# An antibody against the Phe and His surface of a bacterial 4Fe-4S binding protein

A phenylalanine sits on a short helix of this bacterial 4Fe-4S binding protein, beside a histidine and among cysteine-bearing loops. This surface was the site for an antibody Fv. Nothing was measured experimentally: all structures and binding effects are computational predictions.

Target sequence: MKGFINITKDLCKECHLCIHFCPKGHIMPSKEYNVQGYHPVCVNEENECNGCGICATMCPDVAIEVYRE

Starting Fv: VH: QVQLVQSGAEVKKPGASVKVSCKASGYISRYSVFTWVRQAPGQGLEWMGWILAGYGYTNYAQRLQGRVTMTTDTSTSTAYMELRSLRSDDTAVYYCARVYTDDDDGDNLYLDPWGQGTLVTVSS VL: DIQMTQSPSSLSASVGDRVTITCRASQSISYHLNWYQQKPGKAPKLLISAASNLQSGVPSRFSGSGSGTDFTLTISSLQPDDFATYYCQQIYSPRFTFGQGTKLEIK

The two are predicted to dock like this:
């Protein structure tokens, strides 16, 4: 199953739960700053998303949407 | 190199609460994840939940939801697990463990190190 | 929650035997499975992560294989130090679960 995620970077507070628990390694830290002063997470294009939705479930800031094909 | 040292054994009556501590010998970061696992006499390992240190976010086993609270004190590098409304079937050895996490390999999680365990006996 | 079923629940074997222990997940967990060894009175010890990655300091007679739902821990030539209880654990889901354990006893 293939998936795609959208990260609303300005909502991210840099807790890294989505990184820790992504079974595909599809999410990584970024070096940029968002409007709240955090380094938001971003997509790691080297690893494909499987659409499992774990990252959205884990995000306490509701910053991640998951789409499946 | 990190070591986890837990508080000593406890004897409790049904209906009481217990709070077990788990002190890390080294630095714990806001990204550190600690888990609690218990083992009743002669039984297997039961995952209880984990806590993300600096942020305090938790995930608890469904069986324990409402009875368990996990906290951390990063200034003392200590994780805590409190279990309320104790029953005799809560008699177990309670372990803390660090969840190994790697920003470069986010899909290689495991529990290492473990604390030495804390026996909690619940008897009337 | 993902259920992990180990087989057998107990096993008797002699020093030098080849031992296999299996673990089955109720849904695919890819390779996100760990194996632990526990001796009486001690905390569990990690042996293998990610289904097949042998931890530093673990003897090479231990190996792991499998992906998806079916996983195997193998001890190629059983030694006296290997008599213990073995647990698999999935870490695919954030709500970790353990198998019920396999007790390996001396014959």
């Amino acid at each position: 199953m293939k998936g795609f995620i959208n990260i609303t970077k300005d909502l991210c507070k840099e807790c890294h739960l989505c990184i820790h628990f992504c079974p595909k390694g599809h999410i990584m830290p970024s070096k940029e700053y968002n409007v709240q002063g955090y380094h938001p997470v971003c997509v790691n294009e080297e690893n494909e998303c499987n659409g499992c939705g774990i990252c959205a479930t884990m995000c306490p800031d509701v910053a991640i949407e998951v789409y499946r094909e | 190199q990190v070591q986890l040292v837990q508080s000593g054994a406890e004897v409790k009556k049904p209906g009481a609460s217990v709070k077990v501590s788990c002190k890390a010998s080294g630095y714990i970061s806001r990204y550190s994840v600690f888990t609690w696992v218990r083992q009743a006499p002669g039984q297997g390992l039961e995952w209880m939940g984990w806590i993300l240190a600096g942020y305090g976010y938790t995930n608890y086993a469904q069986r324990l939801q409402g009875r368990v609270t996990m906290t951390t004190d990063t200034s003392t590098s200590t994780a805590y697990m409190e279990l309320r409304s104790l029953r005799s079937d809560d008699t177990a050895v309670y372990y803390c463990a660090r969840v190994y996490t790697d920003d470069d390999d986010g899909d290689n999680l495991y529990l290492d190190p473990w604390g030495q365990g804390t026996l909690v006996t619940v008897s009337s | 929650d993902i259920q992990m079923t180990q087989s057998p629940s107990s096993l008797s074997a002699s020093v030098g035997d080849r031992v296999t222990i299996t673990c089955r997940a109720s849904q695919s967990i890819s390779y996100h499975l760990n194996w632990y060894q526990q001796k009486p009175g001690k905390a569990p010890k990690l042996l293998i992560s990610a289904a097949s990655n042998l931890q530093s300091g673990v003897p090479s007679r231990f190996s792991g294989s499998g992906s998806g739902t079916d996983f195997t821990l193998t001890i190629s030539s059983l030694q006296p130090d290997d008599f213990a209880t073995y647990y698999c654990q999935q870490i695919y889901s954030p709500r970790f679960t353990f198998g019920q354990g396999t007790k390996l006893e001396i014959k």

Numbering is sequential along each chain. HC and LC mark the antibody's heavy and light chains, and unmarked residues belong to the target. Each mutant was built from and compared with the parent, the best design up to that point.

At the start, both chains packed around Phe21. The first two HC loops covered Lys13 through Leu17, HC CDR3 met His20, and the LC reached Pro23, Ile54 and Met58.

## The loops around His20 and Phe21

The first mutant was HC Arg30Thr + HC Thr101Phe + HC Asp103Ser. HC Arg30 had formed a salt bridge with Glu14, HC Thr101 had packed against His20, and HC Asp103 had no consistent partner. The modelled interaction became much weaker, and the complex could not be placed reliably. Losing the charge pair or crowding His20 could each have contributed.

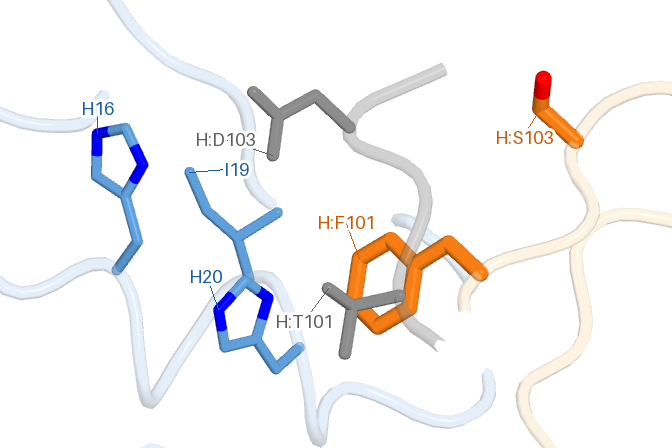
HC Thr101Phe + HC Asp103Ser overlaid on the parent's pose near His16, Ile19 and His20, with old side chains gray, new ones orange and target residues blue. The close-ups each come from a single predicted structure, whose polar contacts are dashed; a bond that most other predictions lack is treated as absent in the text.

LC Tyr92Lys + LC Pro94Ile replaced a tyrosine that lay against Pro23 and hydrogen-bonded to Asn50, and a proline that touched Phe21, Ile54 and Met58. This weakened the modelled interaction and left the pose uncertain. Removing both rings may have cost the loop its fit to a largely nonpolar patch.

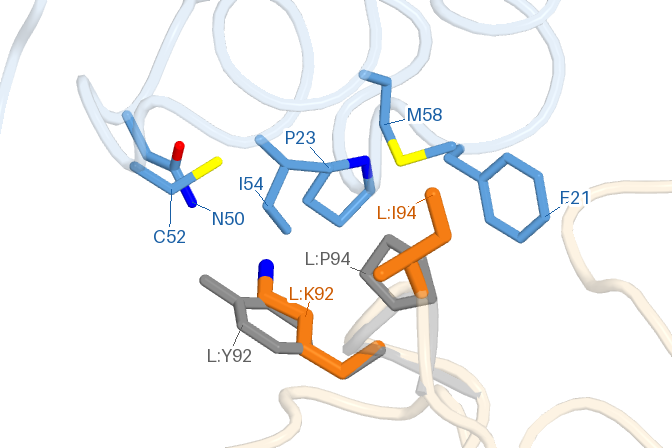
LC Tyr92Lys + LC Pro94Ile overlaid on the parent's pose near Phe21, Pro23, Asn50, Ile54 and Met58.

In HC Tyr57Phe + HC Gly106Thr, the tyrosine had covered Cys15, Leu17 and Pro60, while the glycine had grazed Ile19, His20 and Cys22. The modelled interaction was far weaker, with no dependable pose. Phenylalanine lacks only a hydroxyl, whereas threonine adds a branched side chain and restricts the backbone, but their effects could not be separated.

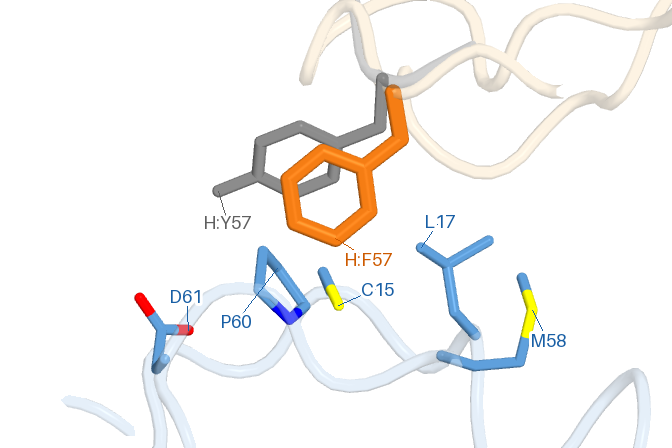
HC Tyr57Phe overlaid on the parent's pose near Cys15, Leu17, Pro60 and Asp61.

HC Val33Pro + HC Asp103Thr changed a valine that only brushed His20 and an aspartate without a steady contact. A large loss of modelled strength followed, and no convincing pose emerged. Such sparse contacts did not explain it, although proline may have distorted the backbone.

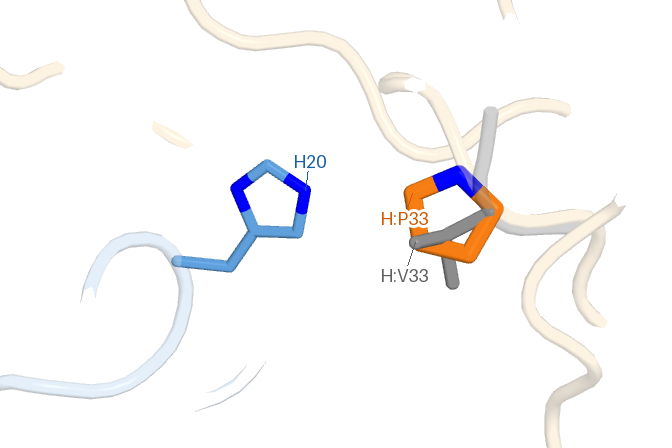
HC Val33Pro overlaid on the parent's pose beside His20.

## The Lys13 loop and the nonpolar patch

HC Tyr55Arg + LC Ser93Pro altered separate regions. HC Tyr55 had packed on Cys15 and hydrogen-bonded to the backbones of Lys13 and Glu14, while LC Ser93 had made no lasting contact. The modelled interaction grew stronger, and this mutant became the parent.

HC Arg55 kept the Lys13 backbone bond and formed a salt bridge with Asp61, though it also lay against the positive Lys13 side chain. LC Pro93 packed on Phe21, Ile54 and Met58, plausibly supplying both nonpolar surface and a stiffer loop. Nearby, LC Tyr92 reached Ile54 and HC Tyr57 traded Leu17 packing for a hydrogen bond to Asp61, while HC Trp50 left Phe21 and LC His32 lost its bond to the Pro23 backbone. Either replacement could have driven the gain.

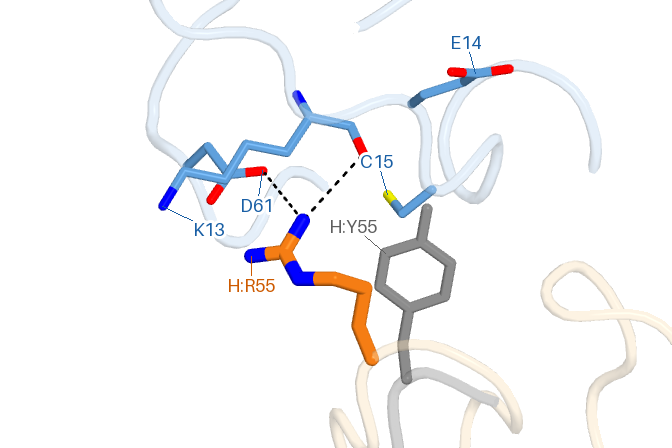
HC Tyr55Arg with Lys13, Glu14, Cys15 and Asp61.

## HC CDR3 along the helix

Next came HC Asp104Thr + HC Leu109Met. The aspartate had no regular partner, and the leucine had rested on His20 and Phe21. Modelled binding strengthened, so both replacements were carried forward. HC Met109 touched the same rings, and HC Thr104 skimmed Pro23, Lys24 and Gly25. The contacts changed too little to explain the gain, though flexible methionine may have fitted the rings more closely.

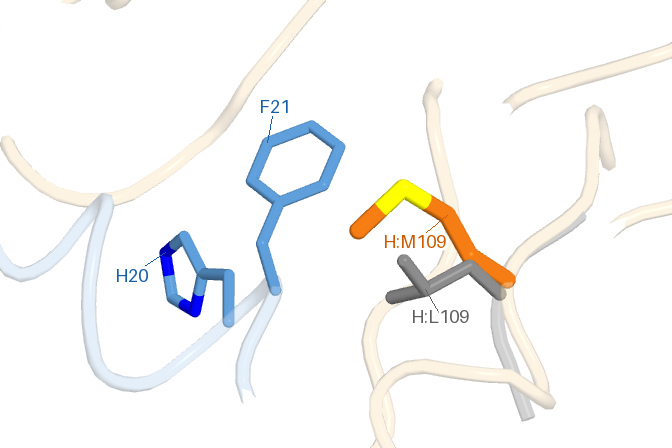
HC Leu109Met with His20 and Phe21.

HC Met109Ile + LC Pro93Ser replaced that methionine on His20 and Phe21, along with the proline on Phe21, Ile54 and Met58. The modelled interaction weakened sharply and the pose moved. HC Ile109 touched Phe21 and Pro23 but no longer His20, and LC Ser93 only grazed Met58. HC Asp103 also lost the hold it had acquired on Ile19 and His20. Disturbing two neighbours of Phe21 together probably unseated the antibody.

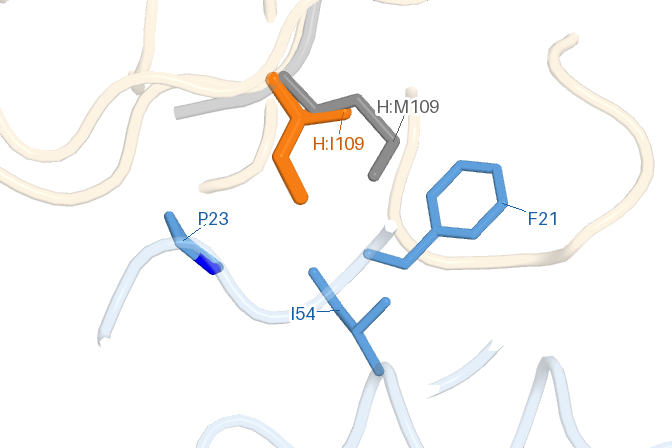
HC Met109Ile with Phe21, Pro23 and Ile54, the parent overlaid on the mutant's pose.

Before HC Arg30Val + HC Gly106Leu, the arginine had paired with Glu14 and the glycine had made a backbone-to-backbone hydrogen bond with Cys22. The result was a weaker modelled interaction. Neither new residue kept a steady contact. Valine cannot form a salt bridge, and leucine may have prevented the close approach of the backbones.

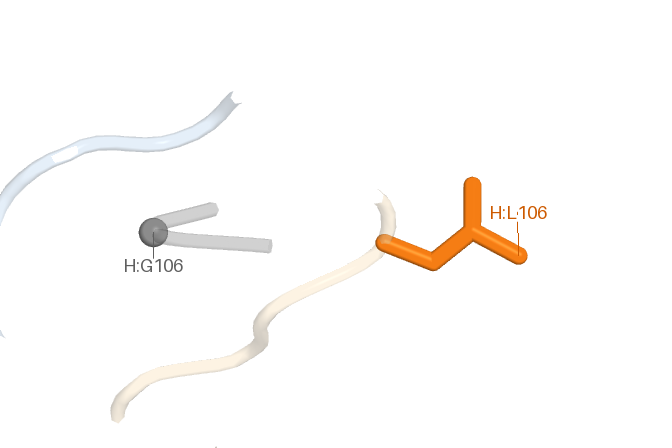
HC Gly106Leu, with the parent overlaid on the mutant's pose and no target residue near enough to draw.

## The Cys15 and His20 surfaces

HC Tyr57His + HC Asp105Glu exchanged a tyrosine that packed on Cys15 and Pro60 and hydrogen-bonded to Asp61, plus an aspartate that brushed Cys22 and Pro23. Modelled strength fell steeply. HC His57 retained only Pro60. HC Glu105 gained a backbone bond with Gly25 and HC Thr101 a bond to His20, but HC Asp103 let go of Ile19 and His20. The smaller ring may have been unable to span the tyrosine's site.

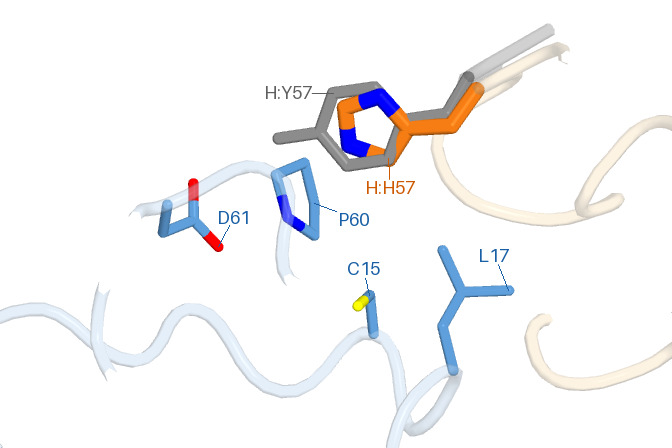
HC Tyr57His with Cys15, Leu17, Pro60 and Asp61.

The next mutant combined HC Tyr31His + HC Thr101His + HC Asp105Arg. HC Tyr31 had packed on Glu14 and His16, hydrogen-bonded to Glu14, and bonded to His20 through its own backbone. HC Thr101 had leaned on His20, and HC Asp105 had lightly touched Cys22 and Pro23. The modelled interaction came out stronger, making this the new parent.

HC His31 packed on Cys15 and His16, hydrogen-bonded to His16 and the Glu14 backbone, and preserved the His20 bond. HC His101 both packed on His20 and hydrogen-bonded to it. HC Arg105 remained peripheral, while HC Thr104 gained a backbone bond with Gly25. Histidine offers a flat face and polar edges, which plausibly suited the target's own histidines, but no replacement was tested alone.

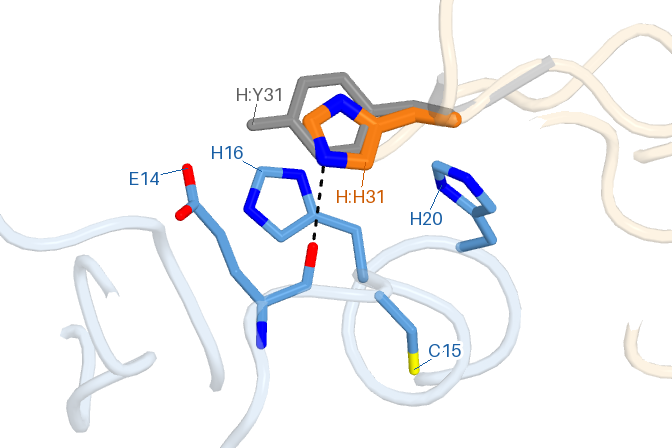
HC Tyr31His with Glu14, Cys15, His16 and His20.

## The two CDR3 loops

HC His101Gln + LC Pro93Ile changed the histidine bonded to His20 and the proline against Phe21, Ile54 and Met58. This made the modelled interaction much weaker and shifted the pose. HC Gln101 reproduced the histidine's contacts, but LC Ile93 merely grazed Ile54, and HC Asp103 lost Ile19 and His20. Some starting contacts returned, including HC Trp50 on Phe21. The pattern pointed toward loss of the proline without proving it.

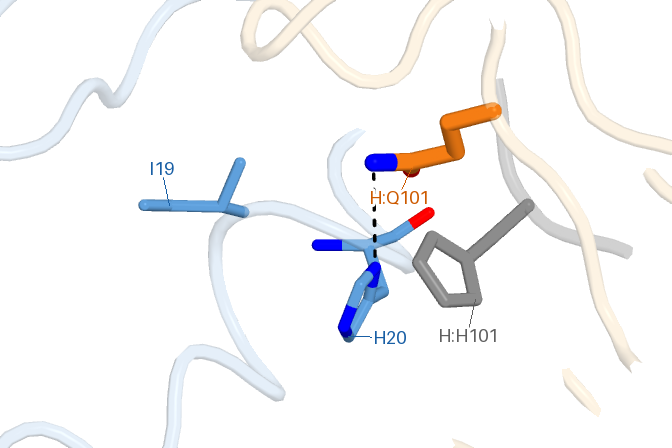
HC His101Gln with Ile19 and His20.

LC Pro93Leu was a single replacement of the same proline on Phe21, Ile54 and Met58. The modelled interaction was greatly weakened, and no reliable pose was found. Together with the serine and isoleucine mutants, this suggested that the position needed proline's compact ring and backbone constraint, beyond simple hydrophobicity.

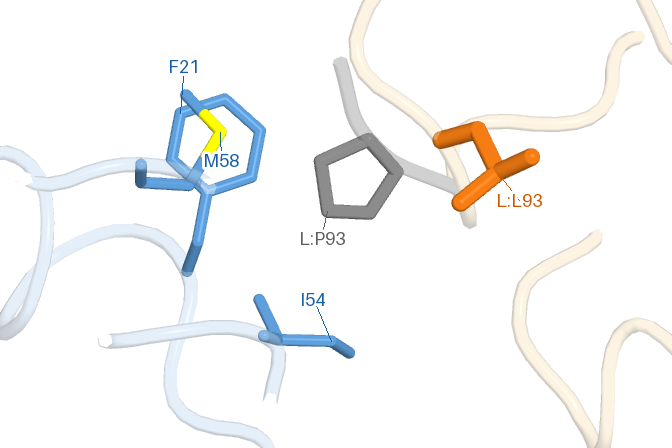
LC Pro93Leu overlaid on the parent's pose near Phe21, Ile54 and Met58.

HC Gly106Ser added a small side chain to the residue whose backbone bonded with Cys22. Modelled binding became far weaker. The serine hydrogen-bonded to the backbones of Cys22 and Pro23 and packed on Pro23, but the glycine's backbone pairing was gone, as was that of HC Thr104 with Gly25. Even a small side chain apparently disturbed how the loop lay along the target.

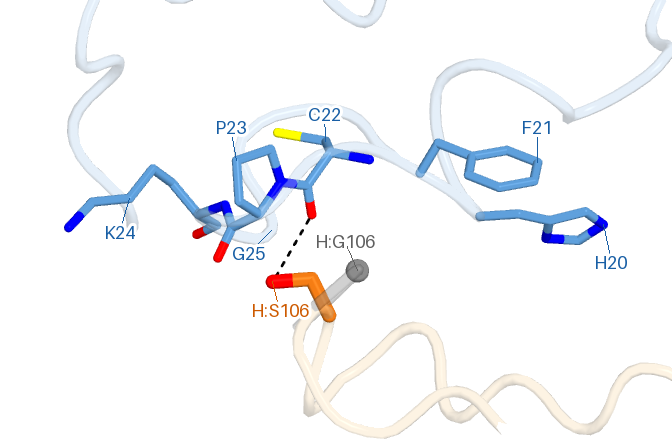
HC Gly106Ser with Phe21, Cys22, Pro23 and Gly25.

## HC CDR2 and its surroundings

In HC Tyr57Asn + LC Tyr92Arg, the HC tyrosine had lain on Cys15 and Pro60, and the LC tyrosine on Ile54. The modelled interaction lost much of its strength. HC Asn57 reached only Pro60, LC Arg92 found no stable partner, and HC His101 lost its hydrogen bond to His20. Polar side chains were probably poor substitutes for rings on these nonpolar surfaces.

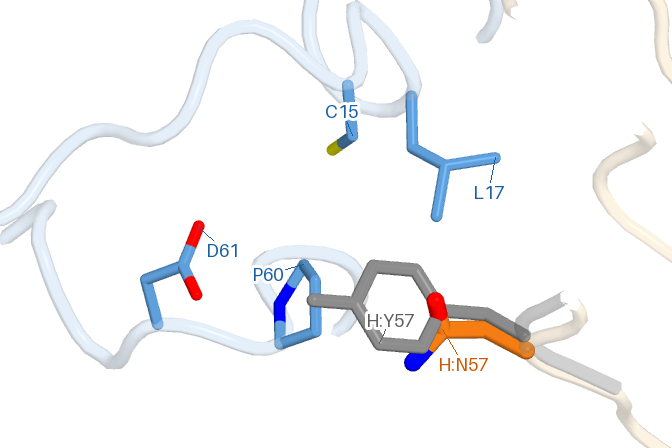
HC Tyr57Asn with Cys15, Leu17, Pro60 and Asp61.

HC Leu52Glu + HC Gly106Ala replaced a leucine packed on Cys15 and Leu17 and the glycine paired with Cys22. A far weaker modelled interaction resulted, without a trustworthy pose. Burying a carboxylate against nonpolar groups is costly, and alanine may have disturbed the loop as serine seemed to. Either could have sufficed.

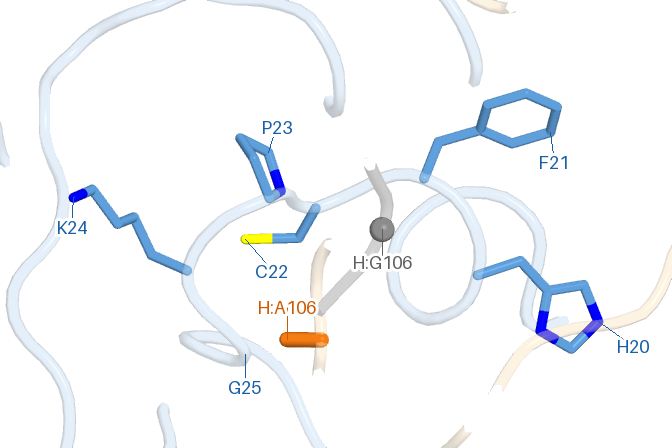
HC Gly106Ala overlaid on the parent's pose near His20, Phe21, Cys22 and Pro23.

HC Arg55Trp removed the arginine that paired with Asp61 and lay against the like charge of Lys13. The modelled interaction got stronger, and the mutant became the parent. HC Trp55 hydrogen-bonded to the Lys13 backbone and packed on Glu14 and Cys15, much as the starting tyrosine had engaged this loop. Broad packing and relief of charge repulsion probably outweighed the lost salt bridge.

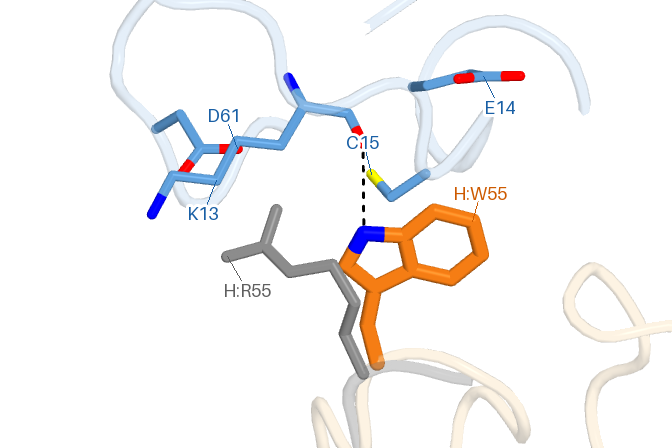
HC Arg55Trp with Lys13, Glu14, Cys15 and Asp61.

With HC Tyr57Leu + HC Gly106Leu, the old tyrosine had spanned Cys15, Leu17 and Pro60, and the glycine had bonded to the Cys22 backbone. The modelled interaction weakened substantially. HC Leu57 kept only Pro60, and HC Leu106 touched Gly25 in place of Cys22. HC His101 lost His20 and HC Asp103 lost Ile19, suggesting that HC CDR3 had been pushed out of position.

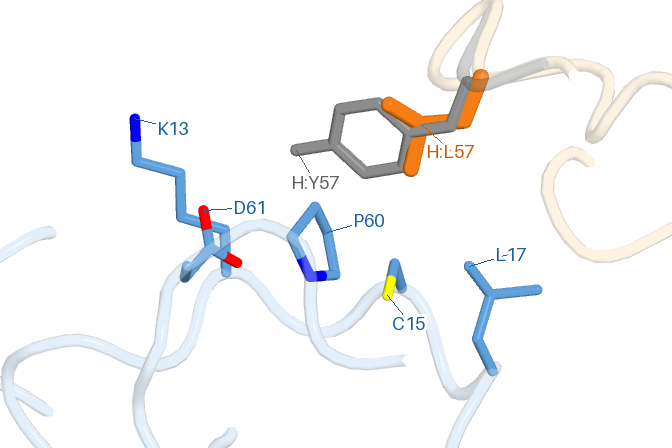
HC Tyr57Leu with Cys15, Leu17, Pro60 and Asp61.

## The resulting interface

The best design overall was the HC Arg55Trp mutant. Relative to the start, it carried HC Tyr31His + HC Tyr55Trp + HC Thr101His + HC Asp104Thr + HC Asp105Arg + HC Leu109Met + LC Ser93Pro. Its modelled interaction was far stronger, and its interface was predicted with confidence.

Final Fv: VH: QVQLVQSGAEVKKPGASVKVSCKASGYISRHSVFTWVRQAPGQGLEWMGWILAGWGYTNYAQRLQGRVTMTTDTSTSTAYMELRSLRSDDTAVYYCARVYHDDTRGDNMYLDPWGQGTLVTVSS VL: DIQMTQSPSSLSASVGDRVTITCRASQSISYHLNWYQQKPGKAPKLLISAASNLQSGVPSRFSGSGSGTDFTLTISSLQPDDFATYYCQQIYPPRFTFGQGTKLEIK

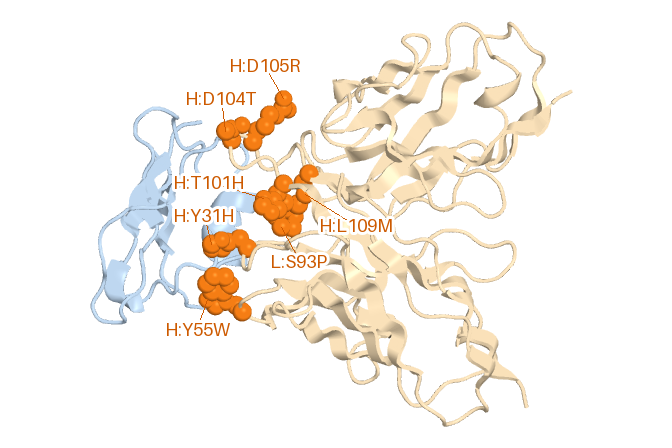
The final complex, with the target pale blue, the antibody pale orange and side chains that differ from the start as orange spheres.

## What the predictions favored

The predictions favored nonpolar packing around Phe21, Ile54 and Met58, supplied by LC Pro93, LC Tyr92, LC Phe96, HC Met109 and HC Trp50. Over the Lys13 loop, Leu17 and Pro60, they favored broad aromatic or aliphatic side chains: HC Trp55, HC Tyr57 and HC Leu52. His16 and His20 were matched by residues able to both pack and hydrogen-bond, namely HC His31, HC His101 and HC Asp103. HC Arg30 paired with Glu14, and the backbones of HC Gly106 and HC Thr104 ran against Cys22 and Gly25.

The clearest evidence came from single replacements, which supported proline at LC 93, glycine at HC 106 and tryptophan over arginine at HC 55. The other preferences rested on combined replacements or on contacts alone. The predictions argued against adding a side chain at HC 106 or replacing LC Pro93 and, less directly, against giving up HC Tyr57, putting charge on the nonpolar patches, or placing a positive group beside Lys13.